The target is the chemotaxis protein CheW from Rhodoblastus sp.; the binder is a nanobody.

Target sequence, possibly one domain of the protein: MSFEPSRMSSEAPRAAANALDGYFSIKVADDVFGLPVTRVQTIFRIGPVTRAPGGPRDIVGLVNLRGKIVTAVSLRRRLGLKAEGDGPGSLAIGIEHAGEAFALLVDEIGDVLSLAPDTTVAPPPHIARGRAKFAAAYHRVAGTLMPLLNIDAVFDFTEDR

Starting nanobody, numbered sequentially from its first residue: QVKLEESGGGSVQTGGSLRLTCAASGRSFIPIIMGWFRQAPGKEREFVSGINWSDGRTGYADSVKGRFTISRDNAKNTVDLQMNSLKPEDTAIYYCAALLRVRGSGTIEIEFYWGQGTQVTVSS

This is the structural model for those sequences.
């Protein structure tokens, strides 16, 4: 039987995620974040955006991803930056959070880095306010600091700004 | 689509060696991570070893460190697992696993694939 129920396979994605601590490098303006490869489902450029009036400011609207309508969230807006790169043709990452698919708009997506747990460092004391909650951890990589994107915070609109 | 094919499994005595190979083939793709998992009877599938295609870094489960070596061939999209100093506890079905960038219709899909598995049996 080649069929496998989704509940029975929940451990495989976690095991793969823990294998190499792999992270996509994601660029937004001058900021670069690590994003776990296991959280990325697809990379695409958005088409037409359907506005969602009355929603949180950081939600750009609704877009089509493989025939399904998903919520488009601007990482620029989440980070408190000017709203740019959020129209048709903009780069997006398909991510599932809490059973729902989202399109996360970013400026660039680069190579995959292996960020071992023993390179974890304390948060730097000079982090701009409003960005600290979007970094889940920090890693020292070749003498530079790589924040990991806090995906749960990015898609948590319960404290809507 | 894309498929993974394992080879090199078999039976050996304790202390012996085996070399497994996994080849990824199919439509346009770029590997992200490739590696090996194993499943002994009655147990969950567990990570054995993997390699990051971008930077070449490798990882190993503690139970195989120092005995197993993973390597890759970028041109052929293959990974090998050299298994030395084999123990009866290494007896399992070994599965190739890959996380790939796969070209879709206007998208790049991040897809996870399993191979069919190859049996490794280590006897006393």
């Amino acid at each position: 039987m080649s069929f496998e129920p989704s509940r029975m396979s929940s451990e495989a994605p976690r095991a793969a995620a823990n294998a190499l601590d792999g992270y996509f490098s994601i660029k937004v303006a001058d900021d670069v974040f690590g994003l776990p490869v296991t959280r990325v489902q697809t990379i695409f450029r958005i088409g037409p955006v359907t506005r969602a009036p009355g929603g949180p400011r950081d939600i750009v609207g609704l877009v089509n991803l493989r025939g399904k309508i998903v919520t488009a969230v601007s990482l620029r807006r989440r980070l408190g930056l000017k709203a740019e790169g959020d129209g048709p043709g903009s780069l997006a990452i398909g991510i599932e959070h809490a059973g729902e698919a989202f399109a996360l708009l970013v400026d660039e997506i680069g190579d995959v880095l292996s960020l071992a747990p023993d390179t974890t460092v304390a948060p730097p004391p000079h982090i701009a306010r409003g960005r600290a909650k979007f970094a889940a951890a920090y890693h020292r990589v070749a003498g530079t600091l790589m924040p990991l994107l806090n995906i749960d915070a990015v898609f948590d609109f319960t404290e809507d700004r | 689509q894309v498929k993974l094919e394992e080879s090199g499994g078999g039976s050996v005595q304790t202390g012996g060696s085996l070399r497994l190979t996994c080849a990824a083939s199919g439509r346009s793709f770029i590997p992200i991570i490739m590696g090996w998992f194993r499943q002994a009877p009655g147990k969950e599938r567990e990570f054995v070893s993997g390699i990051n295609w971008s930077d070449g870094r490798t990882g190993y489960a503690d139970s195989v460190k120092g005995r197993f070596t993973i390597s890759r061939d970028n041109a052929k999209n293959t990974v090998d697992l050299q298994m030395n100093s084999l123990k009866p506890e290494d007896t399992a079905i070994y599965y190739c696993a890959a996380l790939l960038r796969v070209r879709g219709s206007g998208t790049i899909e991040i897809e996870f694939y399993w191979g069919q598995g190859t049996q490794v049996t280590v006897s006393s």

Both the complex structures and the verdicts on binding below are computed, the verdicts being judged from the modelled interfaces; nothing here has been measured.

Design 1

How is the thermodynamic favourability of binding affected by D55G + T58D + R101T, two mutations in CDR2 and one in CDR3 of the starting nanobody?

Prediction: It goes down, sharply, and the starting nanobody remains the current lead. There, the D55 side chain hydrogen-bonds to the backbone of target S114, T58 lightly touches target L20, and R101 grazes F24, G110, D111 and V112. The model finds no trustworthy placement for the variant, so its new contacts cannot be read. One inference is that G55, having no side chain, cannot replace the aspartate's hydrogen bond, but the three mutations are not separated.

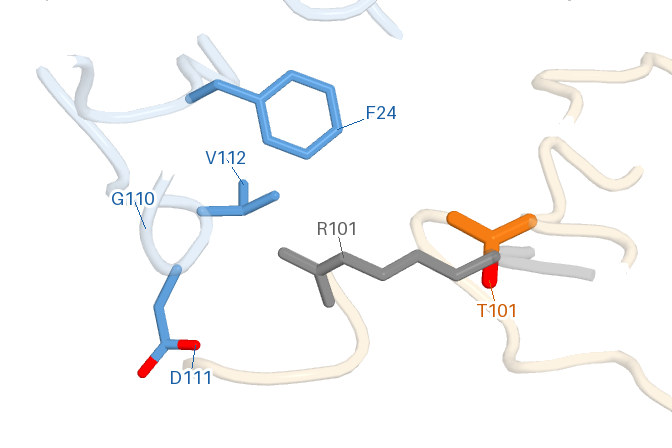
Close-up of R101T, with the old side chain in gray, the new one in orange and target residues F24, G110, D111 and V112 in blue. The close-ups each come from a single predicted structure, whose polar contacts are dashed; the description keeps to bonds found in a majority of the models.

Design 2

Does D55S + L99Y + I110F, with one mutation in CDR2 and two in CDR3, leave binding intact?

Prediction: No, it impairs binding badly, and the current lead is unchanged. In that lead, L99 packs against target V37, while I110 packs against V40 and Q41 and pairs backbone to backbone with Q41. D55 again supplies the hydrogen bond to S114. The variant's pose is too uncertain to show what replaces these contacts. Phenylalanine is bulkier than isoleucine, so a poor fit at 110 is a reasonable inference, though not an isolated one.

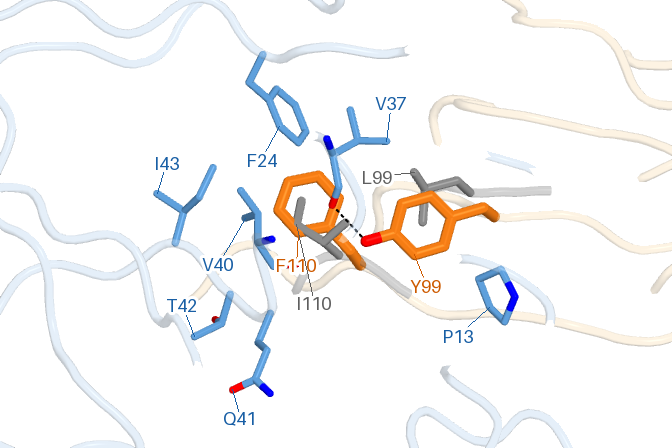
Close-up of L99Y and I110F beside target residues P13, F24, V37, V40, Q41, T42 and I43.

Design 3

Can N52T + T107W + E109L, one mutation in CDR2 and two in CDR3, be regarded as beneficial for engagement of the target?

Prediction: No, it is strongly detrimental, and the current lead stays. N52 gives up a hydrogen bond to S114, and T52 packs on L20 instead. W107 reaches more of the target than T107 did, adding L65 and R66 to F44. E109, however, had a salt bridge with R66 and a hydrogen bond to T42; L109 only packs against R66. The likely cost is the lost negative charge beside a positive arginine, which the extra tryptophan contact does not appear to repay.

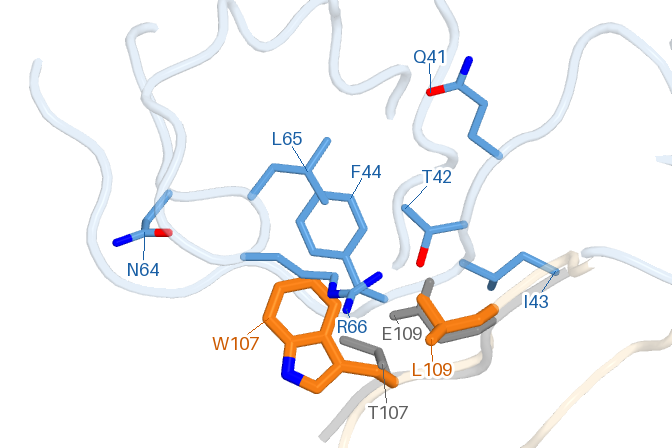
Close-up of T107W and E109L with target residues Q41, T42, I43, F44, N64, L65 and R66.

Design 4

Where does the G104D + T107I + E109D variant, with all three mutations in CDR3, land relative to the current lead?

Prediction: Above it, so this variant becomes the current lead. I107 packs on T42, F44 and R66, where T107 reached only F44. D109 keeps the salt bridge with R66 but not the glutamate's hydrogen bond to T42. D104 brings a second acid near R66, so far in light contact only. Nearby, I108 gains packing on I43 and loses a backbone hydrogen bond to T42. A plausible reading is that a greasier residue at 107 suits F44 while the charge at 109 is preserved.

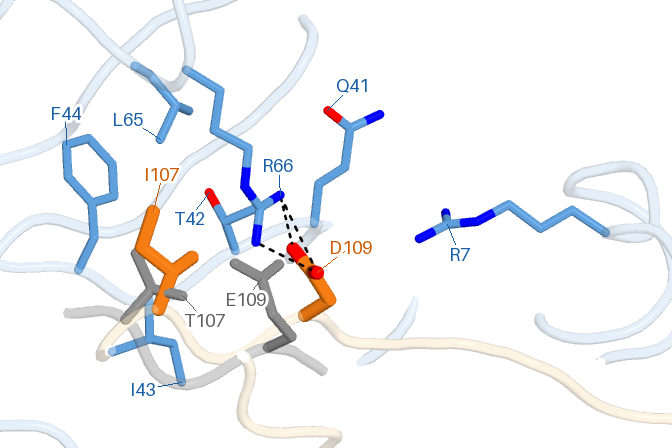
Close-up of T107I and E109D with target residues R7, Q41, T42, I43, F44, L65 and R66.

Design 5

How is the thermodynamic favourability of binding affected by I33V in CDR1 together with I107T + D109S in CDR3?

Prediction: It goes down, by a large margin, and the current lead holds. V33 still packs on L20, as I33 did. T107 shrinks back to F44 alone, losing T42 and R66. S109 hydrogen-bonds to R66 in place of the aspartate's salt bridge, and the separate contacts between binder E111 and target R7 disappear. The inference is that neutral serine is a weak substitute for a charged partner to R66, though the other mutations may contribute.

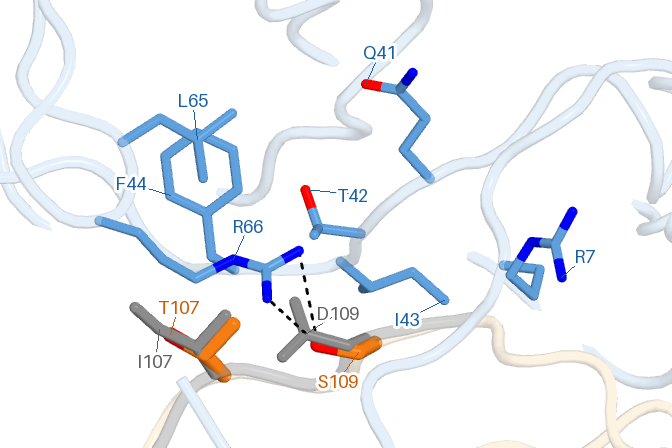
Close-up of I107T and D109S with target residues R7, Q41, T42, I43, F44, L65 and R66.

Design 6

Does I33F + T58L + D109N, with one mutation in each CDR, leave binding intact?

Prediction: No, it impairs binding heavily, and the current lead is kept. The whole pose shifts. F33 packs on V112 rather than L20, L58 makes no steady contact, and N109 hydrogen-bonds to R45 instead of bridging to R66. N52 and D55 both lose their hydrogen bonds at S114. Asparagine is close to aspartate in size but uncharged, so the missing charge may be part of the problem; the shifted pose makes any finer assignment unsafe.

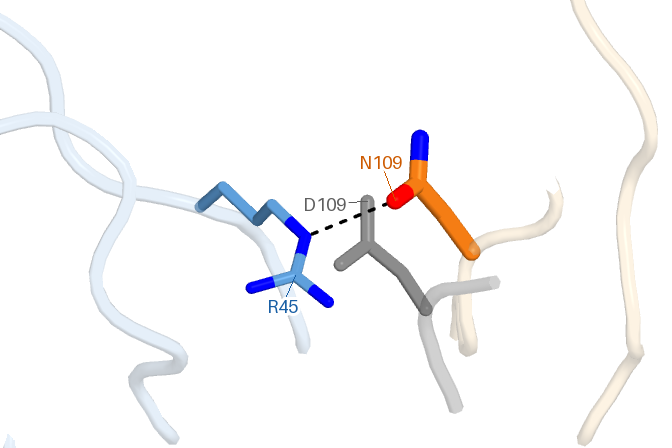
Close-up of D109N near target residue R45, with the old binder laid onto the new pose.

Design 7

Can S54L + D55S in CDR2, joined by Y113N at the end of CDR3, be regarded as beneficial for engagement of the target?

Prediction: No, it is severely detrimental, and the current lead remains. L54 packs on D111, where S54 made only glancing contact with D111 and V112. S55 loses both hydrogen bonds that D55 made to S114, and N113 drops the faint touch of Y113 on E4 and P5. R101 gains a salt bridge with D111, yet this does not rescue the prediction. Greasy leucine against a charged aspartate is a poor chemical match, which may add to the loss.

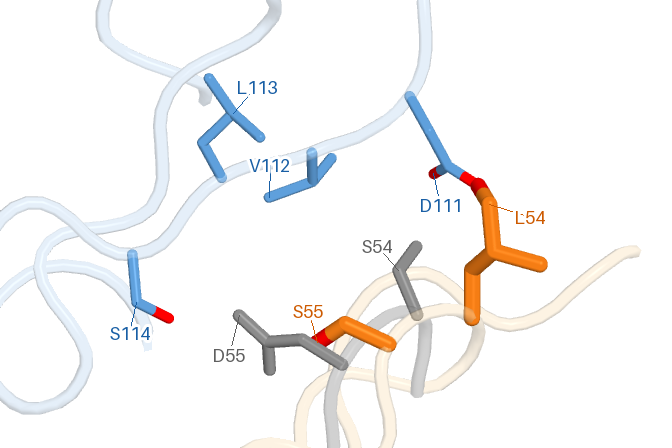
Close-up of S54L and D55S with target residues D111, V112, L113 and S114.

Design 8

Where does the I51T + R101Y + F112V variant, mutated once in CDR2 and twice in CDR3, land relative to the current lead?

Prediction: On par, so the current lead is retained. T51 brushes L20 just as I51 did. Y101 settles against F24, replacing the arginine's scattered light contacts. V112 packs on P13 and R14, where F112 packed on A12 and P13. Some packing elsewhere is lost, including W114 on A12, while S54 gains V112. Valine is smaller than phenylalanine but still hydrophobic, which may explain why the site tolerates it.

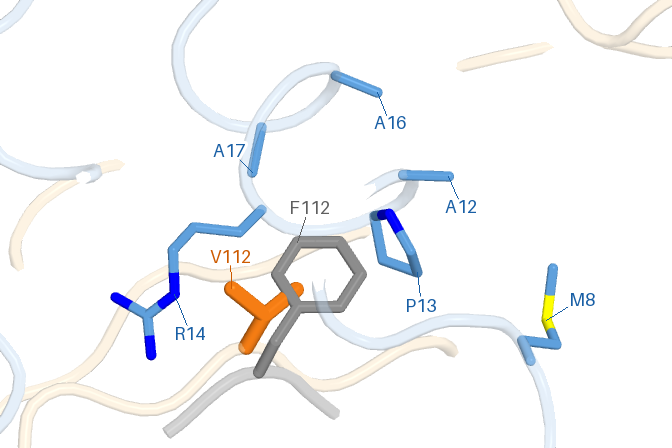
Close-up of F112V with target residues M8, A12, P13, R14, A16 and A17.

Design 9

How is the thermodynamic favourability of binding affected by D55M in CDR2 with D109S + E111D in CDR3?

Prediction: It goes down, and far down, leaving the current lead in place. M55 packs on L113 but forfeits the aspartate's hydrogen bonds to S114. S109 only grazes Q41 and T42, with no salt bridge to R66. D111 no longer reaches R7, which E111 both packed against and bridged. The likeliest inference is again the removal of negative charge facing R66, although three changes are entangled.

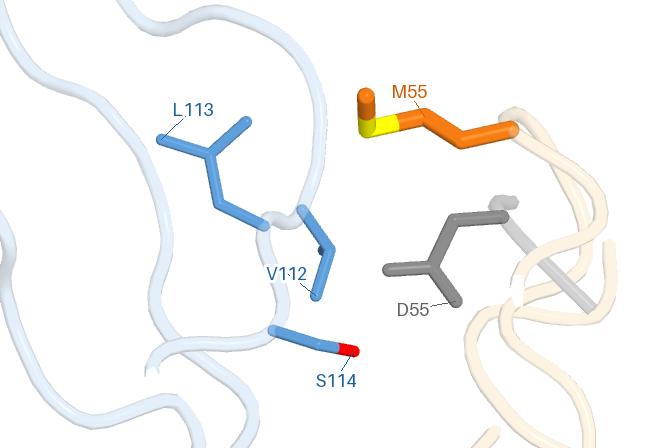
Close-up of D55M with target residues V112, L113 and S114.

Design 10

Does I33S in CDR1 combined with I110T + F112W in CDR3 leave binding intact?

Prediction: No, it impairs binding greatly, and the current lead stands. Before mutation, I33 packs on L20, I110 packs on F24, V40 and Q41 while pairing with the Q41 backbone, and F112 packs on A12 and P13. No dependable pose emerges for the variant, so the fate of each contact is unknown. Serine and threonine are more polar than isoleucine, a plausible handicap at mostly hydrophobic contacts.

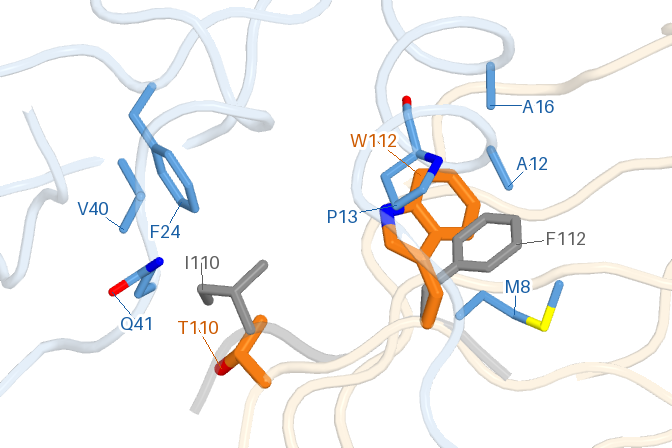
Close-up of I110T and F112W with target residues M8, A12, P13, A16, F24, V40 and Q41, the variant laid onto the earlier design's pose.

Design 11

Can I51L + T58S in CDR2 plus I108P in CDR3 be regarded as beneficial for engagement of the target?

Prediction: No, it is markedly detrimental, and the current lead is untouched. I51 and T58 both touch L20 only lightly, whereas I108 packs on I43 and pairs with it backbone to backbone. The variant's placement is unreliable. Proline is rigid and lacks the backbone N–H of other residues, so it is probably ill suited to this paired stretch, but its effect is not tested alone.

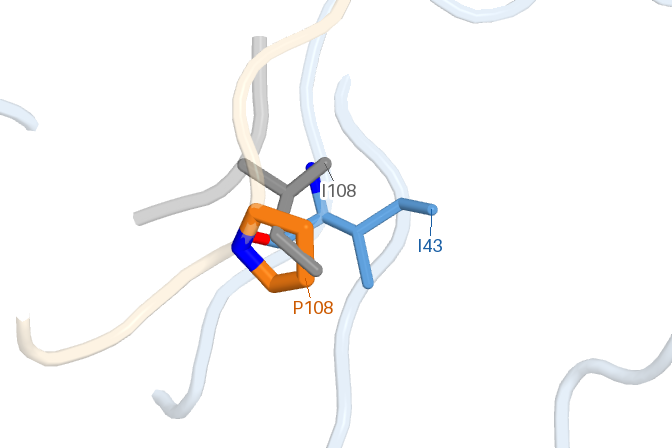
Close-up of I108P with target residue I43, the variant laid onto the earlier design's pose.

Design 12

Where does the I32L + R57P + L99R variant, with one mutation in each CDR, land relative to the current lead?

Prediction: Above it, and it takes over as the current lead. The pose shifts. L32 still packs on V112, while P57 gives up the arginine's contacts with S114. R99 keeps the packing on V37 and adds side-chain hydrogen bonds to the backbones of A17 and L20. I33 gains D21 and V112, and F37 gains A19; E111 loses R7. Arginine's long chain with a polar end can plausibly combine packing with hydrogen bonding, although the credit is shared among three mutations.

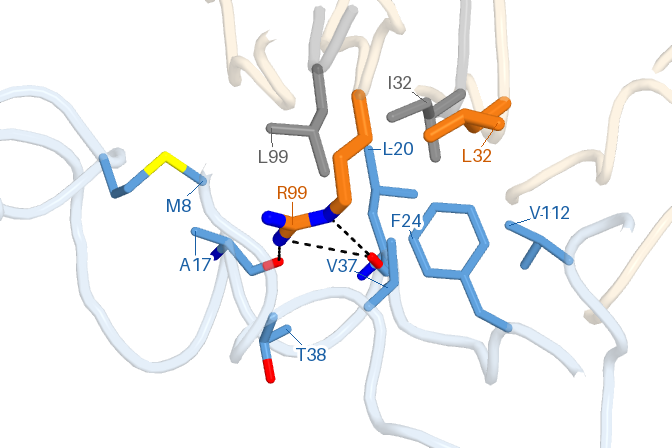
Close-up of I32L and L99R with target residues M8, A17, L20, F24, V37, T38 and V112.

Design 13

How is the thermodynamic favourability of binding affected by G50W + T58Y in CDR2 and A97K in CDR3?

Prediction: It goes down steeply, and the current lead is preserved. G50 and A97 lie lightly against L20, and T58 lightly against S114. The model cannot place the variant with confidence, so no replacement contacts can be named. All three mutations swap a smaller side chain for a larger one, making crowding a fair inference without showing which is responsible.

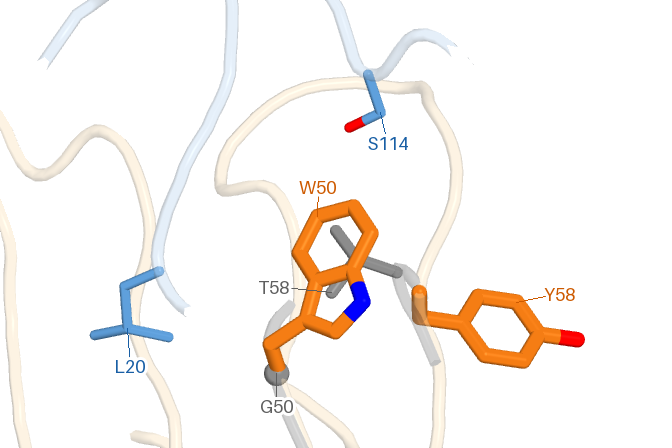
Close-up of G50W and T58Y with target residues L20 and S114, the variant laid onto the earlier design's pose.

Design 14

Does T58V in CDR2 with I107V + I110T in CDR3 leave binding intact?

Prediction: No, it impairs binding profoundly, so the current lead carries on. V58 touches S114 as lightly as T58 did. V107 keeps F44 and R66 but drops T42 and L65. T110 barely meets F24, V40 and Q41, and its backbone pairing with Q41 is gone. R99 gains a salt bridge with D21, without evident rescue. Threonine is smaller and more polar than isoleucine, which probably weakens the packing at 110.

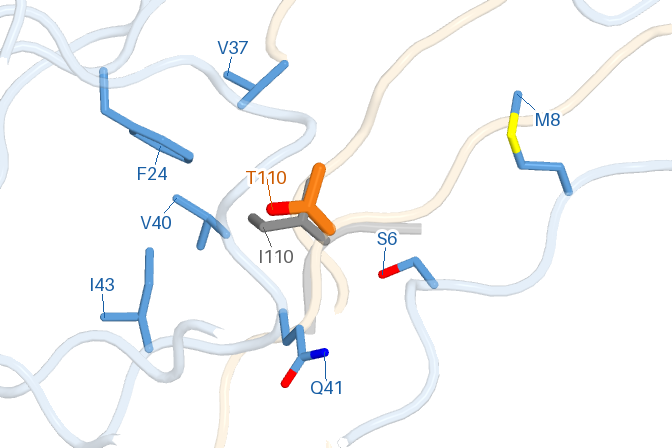
Close-up of I110T with target residues S6, M8, F24, V37, V40, Q41 and I43.

Design 15

Can I30R + I33L in CDR1 with S105G in CDR3 be regarded as beneficial for engagement of the target?

Prediction: Yes, it is beneficial, and the variant becomes the current lead. Positions 30 and 105 make no steady target contact before or after. L33 packs on L20, D21 and V112, exactly as I33 did, while the unchanged R99 gains packing on L20. These contacts scarcely explain the improvement, and the three mutations cannot be ranked against one another.

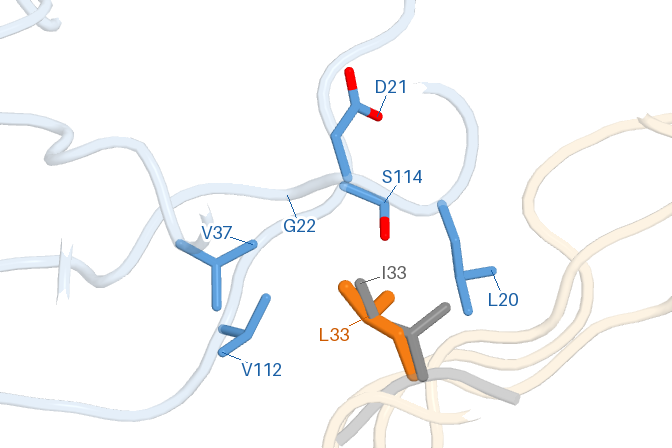
Close-up of I33L with target residues L20, D21, G22, V37, V112 and S114.

The finished design

The last variant is the overall best, predicted to bind far better than the starting nanobody. In its model, D104 and D109 both form salt bridges with R66.

Final nanobody sequence: QVKLEESGGGSVQTGGSLRLTCAASGRSFRPLLMGWFRQAPGKEREFVSGINWSDGPTGYADSVKGRFTISRDNAKNTVDLQMNSLKPEDTAIYYCAARLRVRDGGIIDIEFYWGQGTQVTVSS

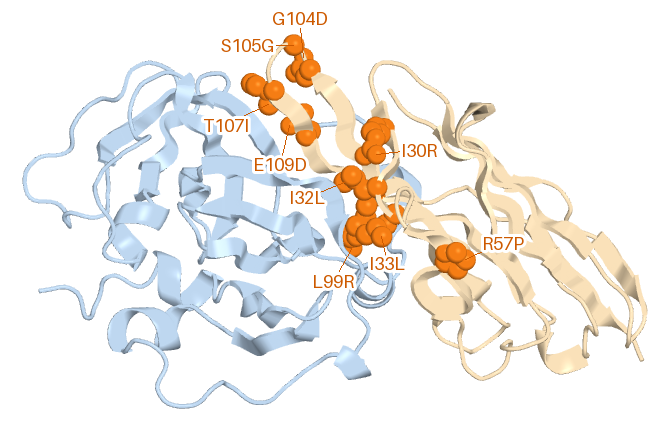
The whole final complex, with the target in pale blue, the binder in pale orange and side chains that differ from the start as orange spheres.

What this target wants from a binder

The predictions favor a CDR3 that combines acid, grease and backbone pairing. Position 109 wants a negative charge facing target R66: aspartate appears in an improved design, while leucine, serine and asparagine appear only in much weaker ones. Position 107 favors isoleucine against F44 and its neighbors; threonine, tryptophan and valine all accompany losses. Isoleucine at 110 should stay, since phenylalanine and threonine both coincide with failure, and proline at 108 is best avoided where the backbone pairs with I43. Arginine at 99 looks useful beside L20 and V37.

In CDR1, leucine at 32 and 33 suits the hydrophobic patch around L20 and V112; valine, phenylalanine and serine at 33 fare poorly in company. In CDR2, keep N52 near S114 and threonine at 58, where every replacement tried accompanies a loss. Replacing D55 also always does, though its own contacts are not prominent in the final model. Position 57 can apparently give up arginine, and 112 accepts valine in a neutral combination. Because mutations were always grouped, these remain predicted preferences rather than proven single-residue effects.